The starting design was an antibody Fv posed against TsaE, a bacterial tRNA threonylcarbamoyladenosine biosynthesis protein. All structures and binding effects described here were computed, not measured, and may be mistaken.

Target: MAPGDHILPDPAGFGRAARTSSPGATRELGGRVGGLLRGGEIVLLFGDLGAGKTAFVQGICSELAVAQEVVSPTFTLVNTYDGRLRVQHLDFYRVEPGHDLDDIGVPDILDEIWDGAAVGLIEWPSPLLARLGSAARFEILVRPTGRGDEREFLLRARPELPAGWAALFPPREERAC

Starting design: VH: QVQLVQSGAEVKKPGSSVKVSCKASGGTITIPAISWVRQAPGQGLEWMGWINANVLDTNYAQKFQGRVIITADESSNTAYMELNSLKSEDTAVYYCAKRIYEYKQIGSGRVLEMNEIWGQGTMVTVSS VL: DIVLTQTPLSLPVSLGDQASISCRSSQSVVDDDWENRRHWYLQKPGQSPKLLIYKTSNRASGVPDRFSGSGSGTDFTLKISRVEAEDLGVYFCSQDDGLRRYTFGAGTKLELK

Structure prediction before any mutation:
């Protein structure tokens, strides 16, 4: 059976970006995002294998004082961490089209997050998008720039982007013709 | 032991506004995600609205749209419900409520349990 | 808007009786998650409401096992297997629509005959 539908979003739909020059800088950016989290946030992480999603999550979790080892839950689908906030770390890479997310407890996890009791850090989020609909969230597209270990973190949010996030992800520069 | 403590009773004139506060104390629970519910004397429960200020998300009951403003202040761990253009039918006890979630060990696994904490209620009386 | 119709509105009982309270939603269920967005509350005189049952059949922390919830389609039910004095009060059903918009039934007063 084929993996789930993991279509990356169009980069043109993202108006803000941050760049990192190394995995360590990616964890530092994650740490700064972690400092903005208060409970109730859903952060969707798009990007190919090896793009830097898990390093970014590790940075967030370090800032939140998570003591557990932070690894992508590709096989477990859900890892729950306890820090200054509860973290629901999800990875849908292995989720097949038509798979029933109710069987793995996703609706209850979403309710917990939406009620402010946890934050959601969700890798490979495509299977979740229909269920989320218009719900409030942050979306980050992570991709290499082609220069060494440099990565680009493109950001958009729904319904709008809070000022603290905007400061970390400045507006994208226009391309010269 | 988290508690929601609301501001005291108020007597208001028709046409005025009221702003009720709800403060979380005794724990690590923050207020940015909270609901408001009212109950007129001898009547049932009426949901007014909900906020999660951390993600700039609000939802109000259609009956109150345009008259109610729900806000939260993280620094004081306090939520507020303001009801404008008061009428005598707005006489009610106003409650804040918050869902809380806990993992419980059950045998070899963990189960996510939900509960709710409610403020003590704030009586708002609207009379001329 | 969703309307919840609660029956009966008054339920006189003797202590030790079984009790059953029904709630019907005005809106057809869209999927299984929608059916799980049904809840029950008890409000004792002079007190704030307390959650008893969430998501159709889950007892909230500290709720005795004499309380049970069930439902299918647009109908859901609260049962009390053996009414005790502390169970007297007004019971409200509730439903949310997954967009955090909540509705309450009109209430059922459980009272002594």

Binder residues are marked HC (heavy chain) or LC (light chain) and numbered sequentially along each chain; unmarked residues belong to the target. CDR-H3 and the light chain gathered around an acidic helical stretch bearing Asp108, Asp111, Glu112, Trp114 and Asp115. CDR-H2 lay against the Arg38 to Glu41 loop and reached Ala136 and Glu160. This design was the first baseline, and each trial was compared with the best design up to that point.

Trial 1 made the mutation HC Asn54Glu in CDR-H2, where the asparagine had packed against Arg38 and hydrogen-bonded to the Gly39 backbone. Predicted binding fell far below the baseline. No reliable pose emerged. Glutamate cannot donate a side-chain hydrogen bond, and its charge may have been unwelcome near Glu41.

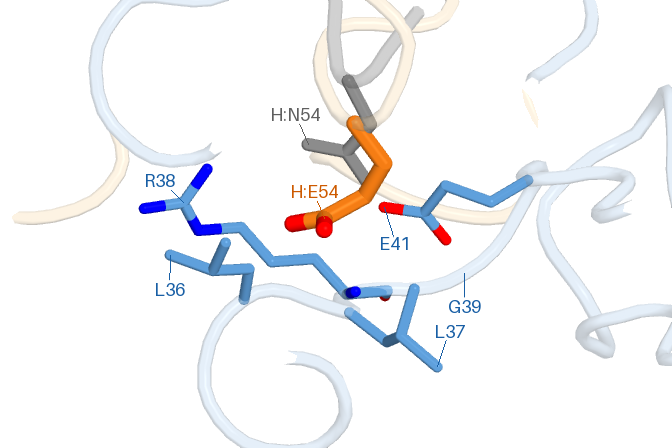
HC Asn54Glu laid onto the earlier pose near Arg38, Gly39 and Glu41, with the old side chain gray, the new one orange and target residues blue. These views use one predicted model apiece and draw its polar contacts as dashes; only those that persist from model to model count as bonds in the text.

Trial 2 paired HC Leu56Arg in CDR-H2 with HC Tyr101Phe in CDR-H3. The leucine had rested on Glu160. The tyrosine had packed against Asp111, Glu112, Asp115 and Ala117, hydrogen-bonding to Asp115 and the Asp111 backbone. The variant was predicted to be a weaker binder. The arginine formed a salt bridge with Glu160, while the phenylalanine kept most of the packing but neither hydrogen bond. Losing a polar group among these acids was a plausible, though unisolated, cause.

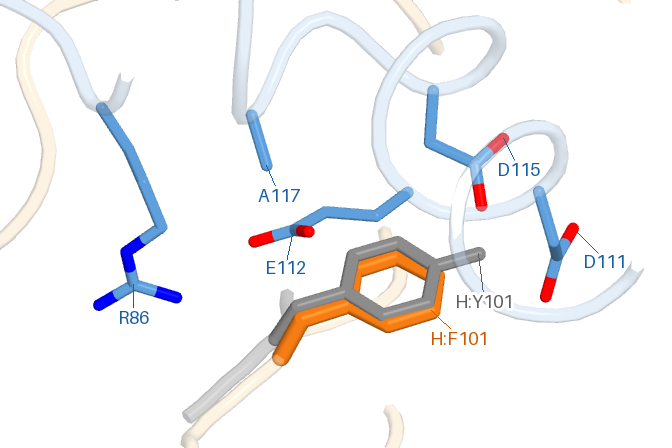
HC Tyr101Phe with Asp111, Glu112, Asp115 and Ala117.

Trial 3 tested HC Tyr103Arg, replacing a CDR-H3 ring that lay on the strand residues Thr80 and Arg86 and hydrogen-bonded to Gln88. Predicted affinity was essentially unaltered. The arginine gained a salt bridge with Asp82 but approached the like-charged Arg86, so gains and losses may have cancelled.

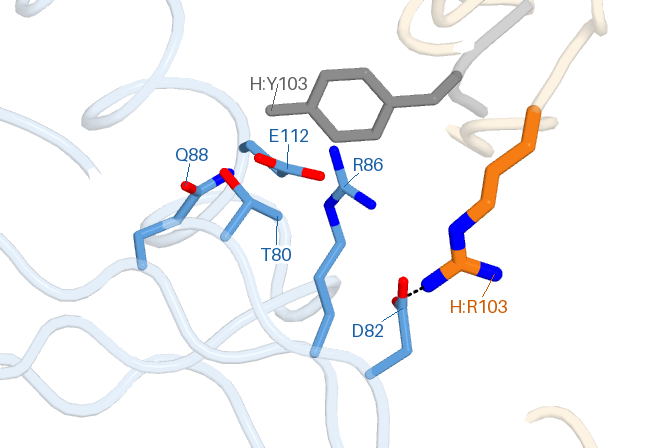
HC Tyr103Arg with Thr80, Asp82, Arg86 and Gln88.

Trial 4 combined HC Asp57Ile, HC Tyr101Ile, LC Asp33Tyr and LC Lys55Leu. HC Asp57 had grazed Ala136, and HC Tyr101 had bonded to the acidic helix. LC Asp33 in CDR-L1 had paired with Arg131 while lying near Asp102, and LC Lys55 in CDR-L2 had bridged Asp108 and Asp111. Modelled binding dropped sharply. There was no dependable pose to inspect, but removing several polar partners at once was probably costly.

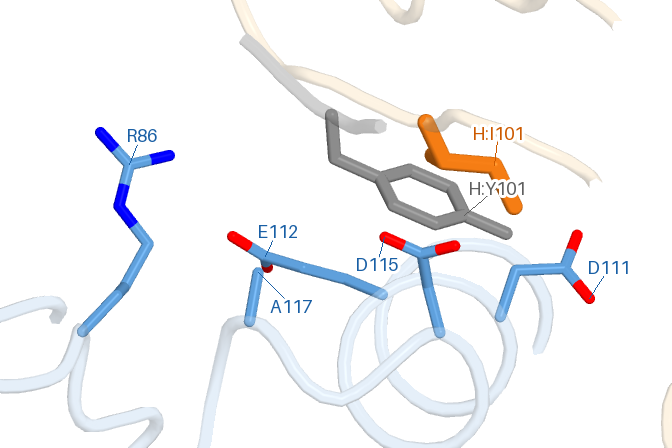
HC Tyr101Ile with Asp111, Glu112, Asp115 and Ala117.

Trial 5 made HC Tyr103His, again replacing the ring that met Thr80, Arg86 and Gln88. The variant was predicted to bind about as well as the baseline. Histidine packed against and hydrogen-bonded to Arg86 and Glu112. The position apparently accepted several side chains capable of polar contacts.

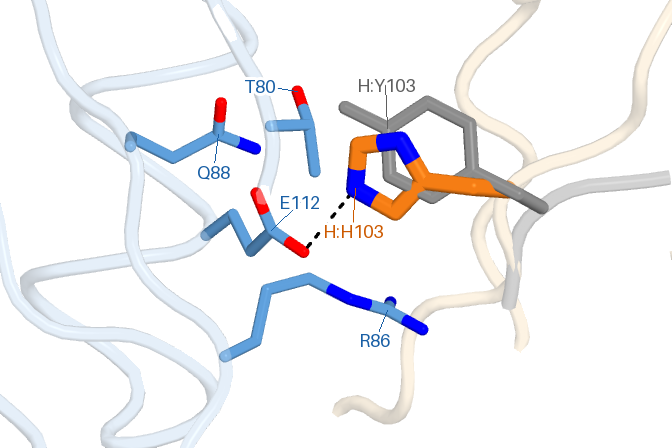
HC Tyr103His with Thr80, Arg86, Gln88 and Glu112.

Trial 6 combined HC Val55Ile, HC Tyr103Leu, LC Asp33Ser and LC Arg100Ala. The valine had packed against Glu41 and Ala136, the tyrosine against Thr80 and Arg86, and the CDR-L3 arginine against Trp114; the aspartate had paired with Arg131. Predicted affinity was severely compromised. Without a credible pose, the loss could not be traced to any one mutation.

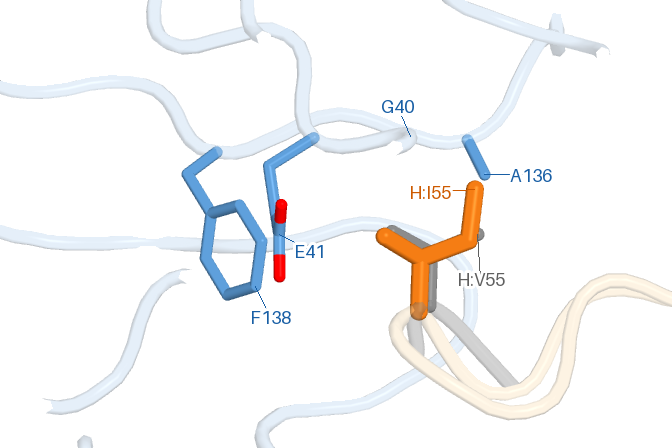
HC Val55Ile with Glu41, Ala136 and Phe138.

Trial 7 tested HC Asp57Ala alone, at the CDR-H2 position that only brushed Ala136. Predicted binding rose, and the variant became the baseline. Alanine made the same faint contact, so the contacts did not explain the gain. Removing a negative charge near an acid-rich target may have helped.

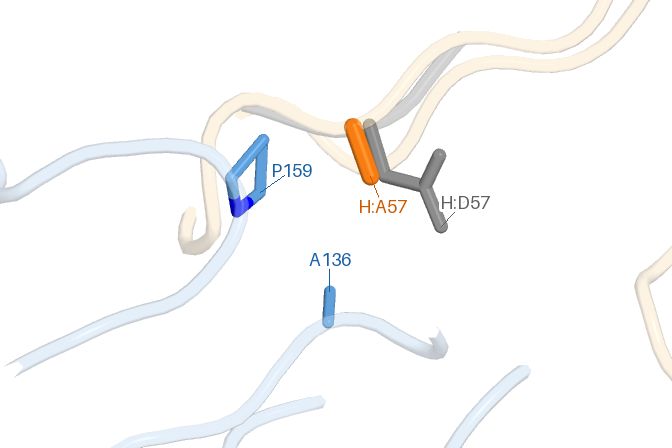
HC Asp57Ala with Ala136 and Pro159.

Trial 8 brought together HC Leu56Phe, LC Val29Leu, LC Ala60Val and LC Asp96Thr. HC Leu56 now lay on Glu160 and Pro162, while the three LC residues had no stable target contact. The variant was a weaker binder in the prediction. Phenylalanine touched the same two residues and the others remained out of contact, leaving the decline unexplained.

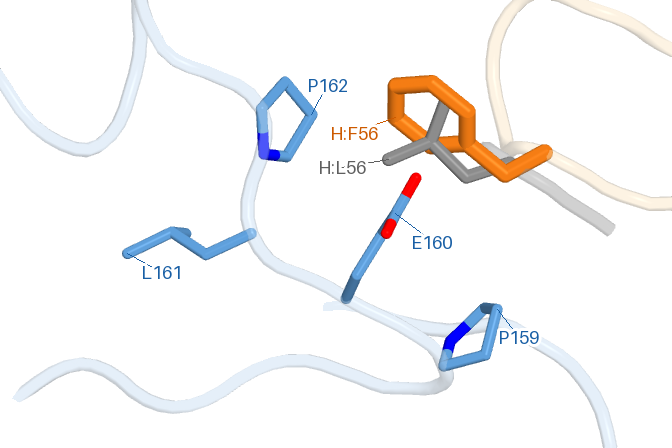
HC Leu56Phe with Glu160 and Pro162.

Trial 9 combined HC Val55Leu, HC Leu56Ser, HC Tyr101Thr and HC Arg110Leu. The first two sites had packed against Glu41, Ala136, Glu160 and Pro162. The tyrosine had hydrogen-bonded to Asp115, and the CDR-H3 arginine had formed a salt bridge with Asp82. Expected affinity was heavily compromised. No trustworthy pose was found, perhaps because packing and polar contacts in two loops were disturbed together.

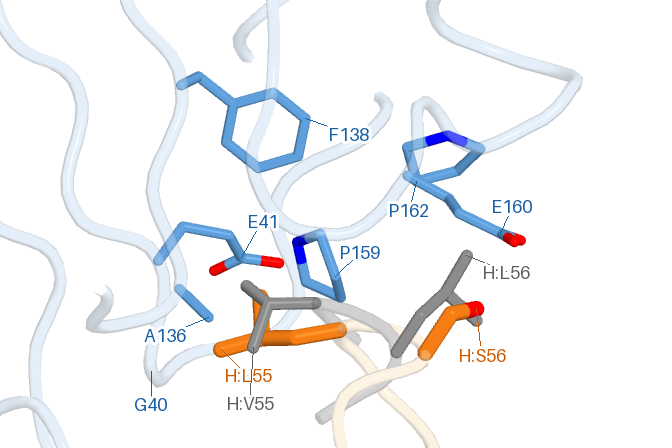
HC Val55Leu and HC Leu56Ser with Glu41, Ala136, Glu160 and Pro162.

Trial 10 paired HC Pro32Asn in CDR-H1 with LC Gly98Val in CDR-L3. The proline had made no lasting contact, and the glycine had scarcely reached Trp114. Computed binding went up, and both mutations entered the baseline. The asparagine packed against Gly116 and hydrogen-bonded to its backbone, the valine packed against Trp114, and HC Asn52 gained a bond to the Gly40 backbone. An amide suits exposed backbone and a nonpolar side chain suits an indole ring, so either mutation could have contributed.

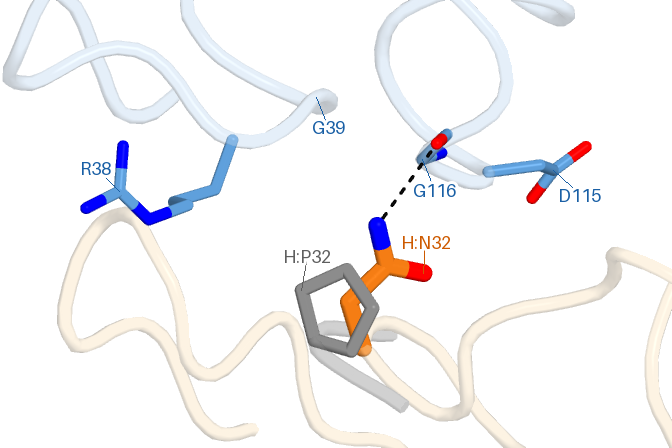
HC Pro32Asn with Arg38, Gly39 and Gly116.

Trial 11 combined HC Ala33Val, HC Trp50Asn, HC Arg99Leu and LC Arg37Val. HC Ala33 and HC Arg99 had packed against Asp115, HC Trp50 had skimmed Trp114 and Asp115, and LC Arg37 had formed a salt bridge with Asp111. The variant was predicted to be a much weaker binder. The Asp115 packing survived, but HC Asn50 and LC Val37 made no stable contact, and HC Asn52 lost its backbone bonds to Gly40 and Trp114. Removing two positive charges beside the acidic helix probably contributed.

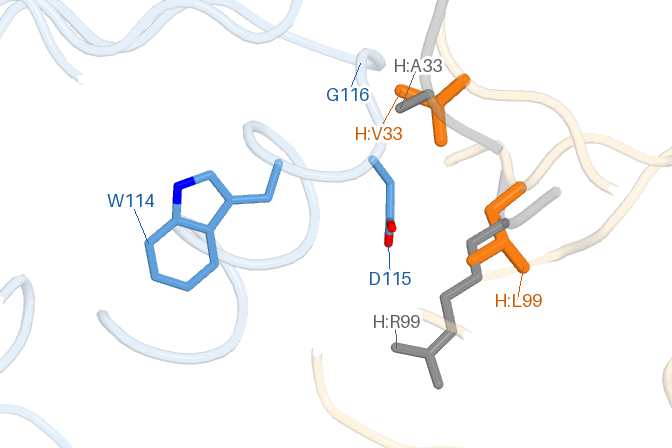
HC Ala33Val and HC Arg99Leu with Trp114, Asp115 and Gly116.

Trial 12 combined HC Asn54Glu, HC Leu56Trp, HC Tyr101Arg and LC Asp33Glu. The old residues had engaged, respectively, Arg38 and Gly39, Glu160 and Pro162, the acidic helix, and Arg131. Predicted affinity was greatly compromised, with no convincing pose. HC Asn54Glu had done as much alone, so little could be learned about the other three.

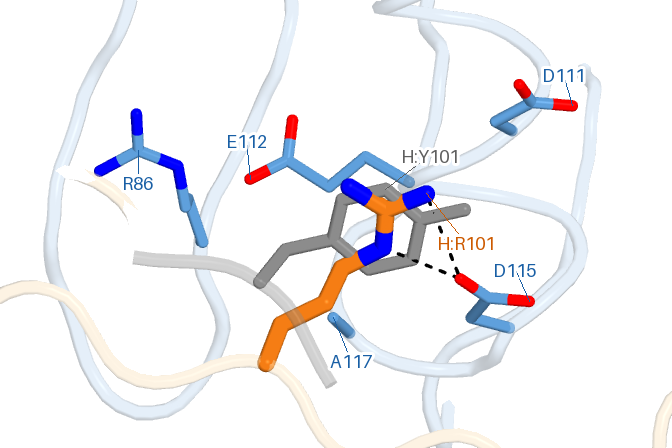
HC Tyr101Arg with Asp111, Glu112, Asp115 and Ala117.

Trial 13 paired LC Lys55Phe with LC Arg100Lys. The lysine had bridged Asp108 and Asp111; the arginine now bridged Asp111 and Asp115 and hydrogen-bonded to the Asp111 backbone. Modelled binding fell below the baseline. LC Lys100 kept both salt bridges but not the backbone bond, while LC Phe55 merely packed against Pro107, Asp108 and Asp111. Trading charge pairs for nonpolar contact with acids was a likely cost.

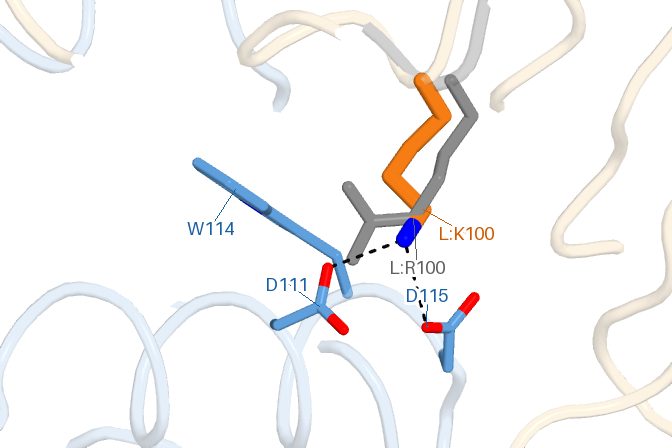
LC Arg100Lys with Asp111, Trp114 and Asp115.

Trial 14 enlarged two valines with HC Val55Tyr and LC Val98Ile. The first had packed against Glu41 and Ala136, the second against Trp114. The variant was expected to bind more weakly. The tyrosine reached additionally to Gly40, Arg137 and Phe138 and bonded to the Gly40 and Ile42 backbones. However, the isoleucine only grazed Trp114 and Arg131, and HC Leu56 left Pro162. Added bulk may have unsettled the existing fit.

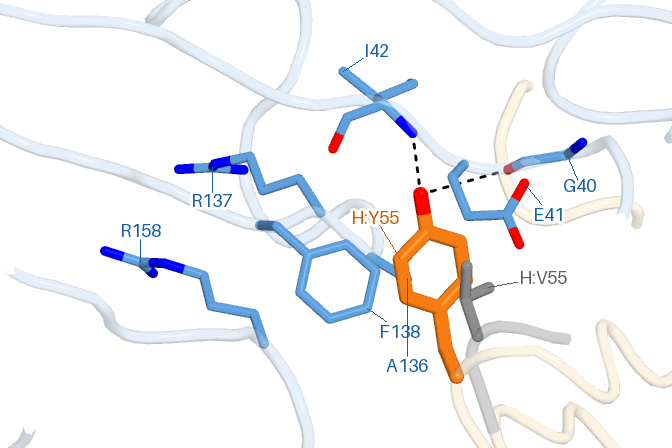
HC Val55Tyr with Gly40, Glu41, Ile42, Ala136 and Phe138.

Trial 15 combined HC Thr30Asn, HC Leu56Val, HC Tyr101His and LC Asp96Thr. HC Thr30 and LC Asp96 had lacked stable contacts, the leucine had lain on Glu160 and Pro162, and the tyrosine had bonded to Asp115 and the Asp111 backbone. Predicted affinity improved, and all four mutations joined the baseline. Histidine kept the helix packing and the Asp115 bond, giving up the Asp111 bond while gaining a backbone hydrogen bond with Arg86. The valine retained both contacts, the asparagine brushed Arg38, and the threonine stayed clear. Elsewhere, LC Trp34 gained a hydrogen bond to Asp102, while HC Asn52 and LC Arg100 lost backbone bonds to Trp114 and Asp111, respectively. A compact polar ring plausibly suited the acidic helix, but no single mutation could be credited.

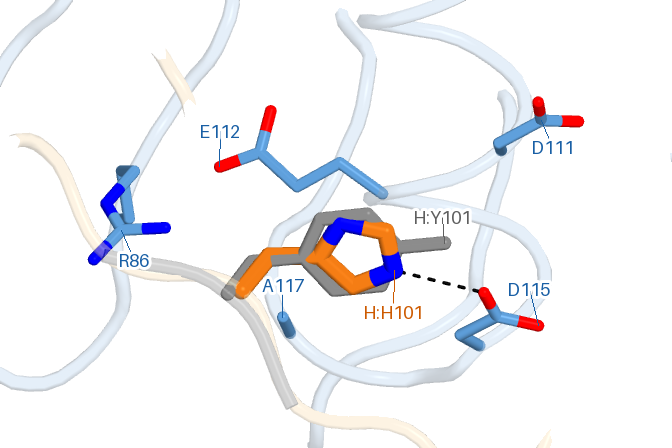
HC Tyr101His with Arg86, Asp111, Glu112, Asp115 and Ala117.

Trial 16 tested HC Arg99Lys, where the CDR-H3 arginine had packed against Asp115. Predicted binding was about level with the baseline, which was retained. Lysine kept that contact, although LC Trp34 lost its packing against Asp102. Either long, positive side chain seemed adequate.

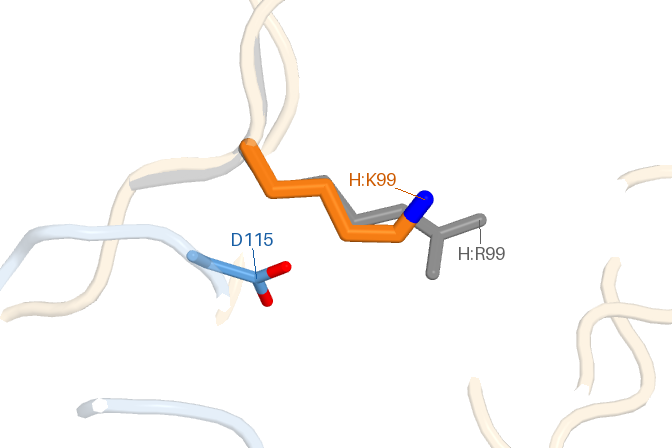
HC Arg99Lys with Asp115.

The best design overall came from trial 15 and was predicted to bind far better than the start, in a confidently modelled pose. It carried HC Thr30Asn, HC Pro32Asn, HC Leu56Val, HC Asp57Ala, HC Tyr101His, LC Asp96Thr and LC Gly98Val.

Final design: VH: QVQLVQSGAEVKKPGSSVKVSCKASGGTININAISWVRQAPGQGLEWMGWINANVVATNYAQKFQGRVIITADESSNTAYMELNSLKSEDTAVYYCAKRIHEYKQIGSGRVLEMNEIWGQGTMVTVSS VL: DIVLTQTPLSLPVSLGDQASISCRSSQSVVDDDWENRRHWYLQKPGQSPKLLIYKTSNRASGVPDRFSGSGSGTDFTLKISRVEAEDLGVYFCSQTDVLRRYTFGAGTKLELK

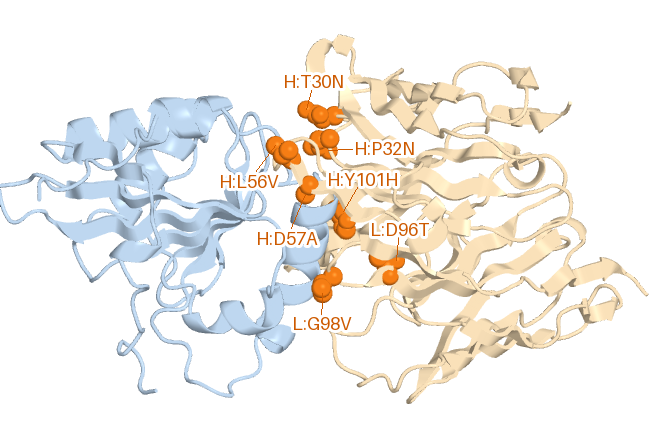
The whole final complex, with the target pale blue, the binder pale orange and side chains that differ from the start shown as orange spheres.

The predictions favored a binder that met Asp108, Asp111 and Asp115 with positive side chains at LC 37, LC 55 and LC 100, arginine or lysine at HC 99, and a hydrogen-bonding ring at HC 101. They favored asparagines at HC 32, HC 52 and HC 54 against the backbone of the Arg38 to Gly40 loop and Gly116. Compact nonpolar residues suited HC 55, HC 56 and HC 57, as well as LC 98 against Trp114. In the final model, LC Trp34 also covered a largely nonpolar patch including Leu101, Val106, Pro107, Leu110 and Leu128, though it was never mutated. HC 103 tolerated tyrosine, histidine or arginine.

The clearest thing to avoid was glutamate at HC 54, and alanine was preferred to aspartate at HC 57. On the weaker evidence of combined mutations, the predictions also disfavored bulkier residues at HC 55, HC 56 and LC 98, and nonpolar replacements for the charged and hydrogen-bonding groups facing the acidic helix.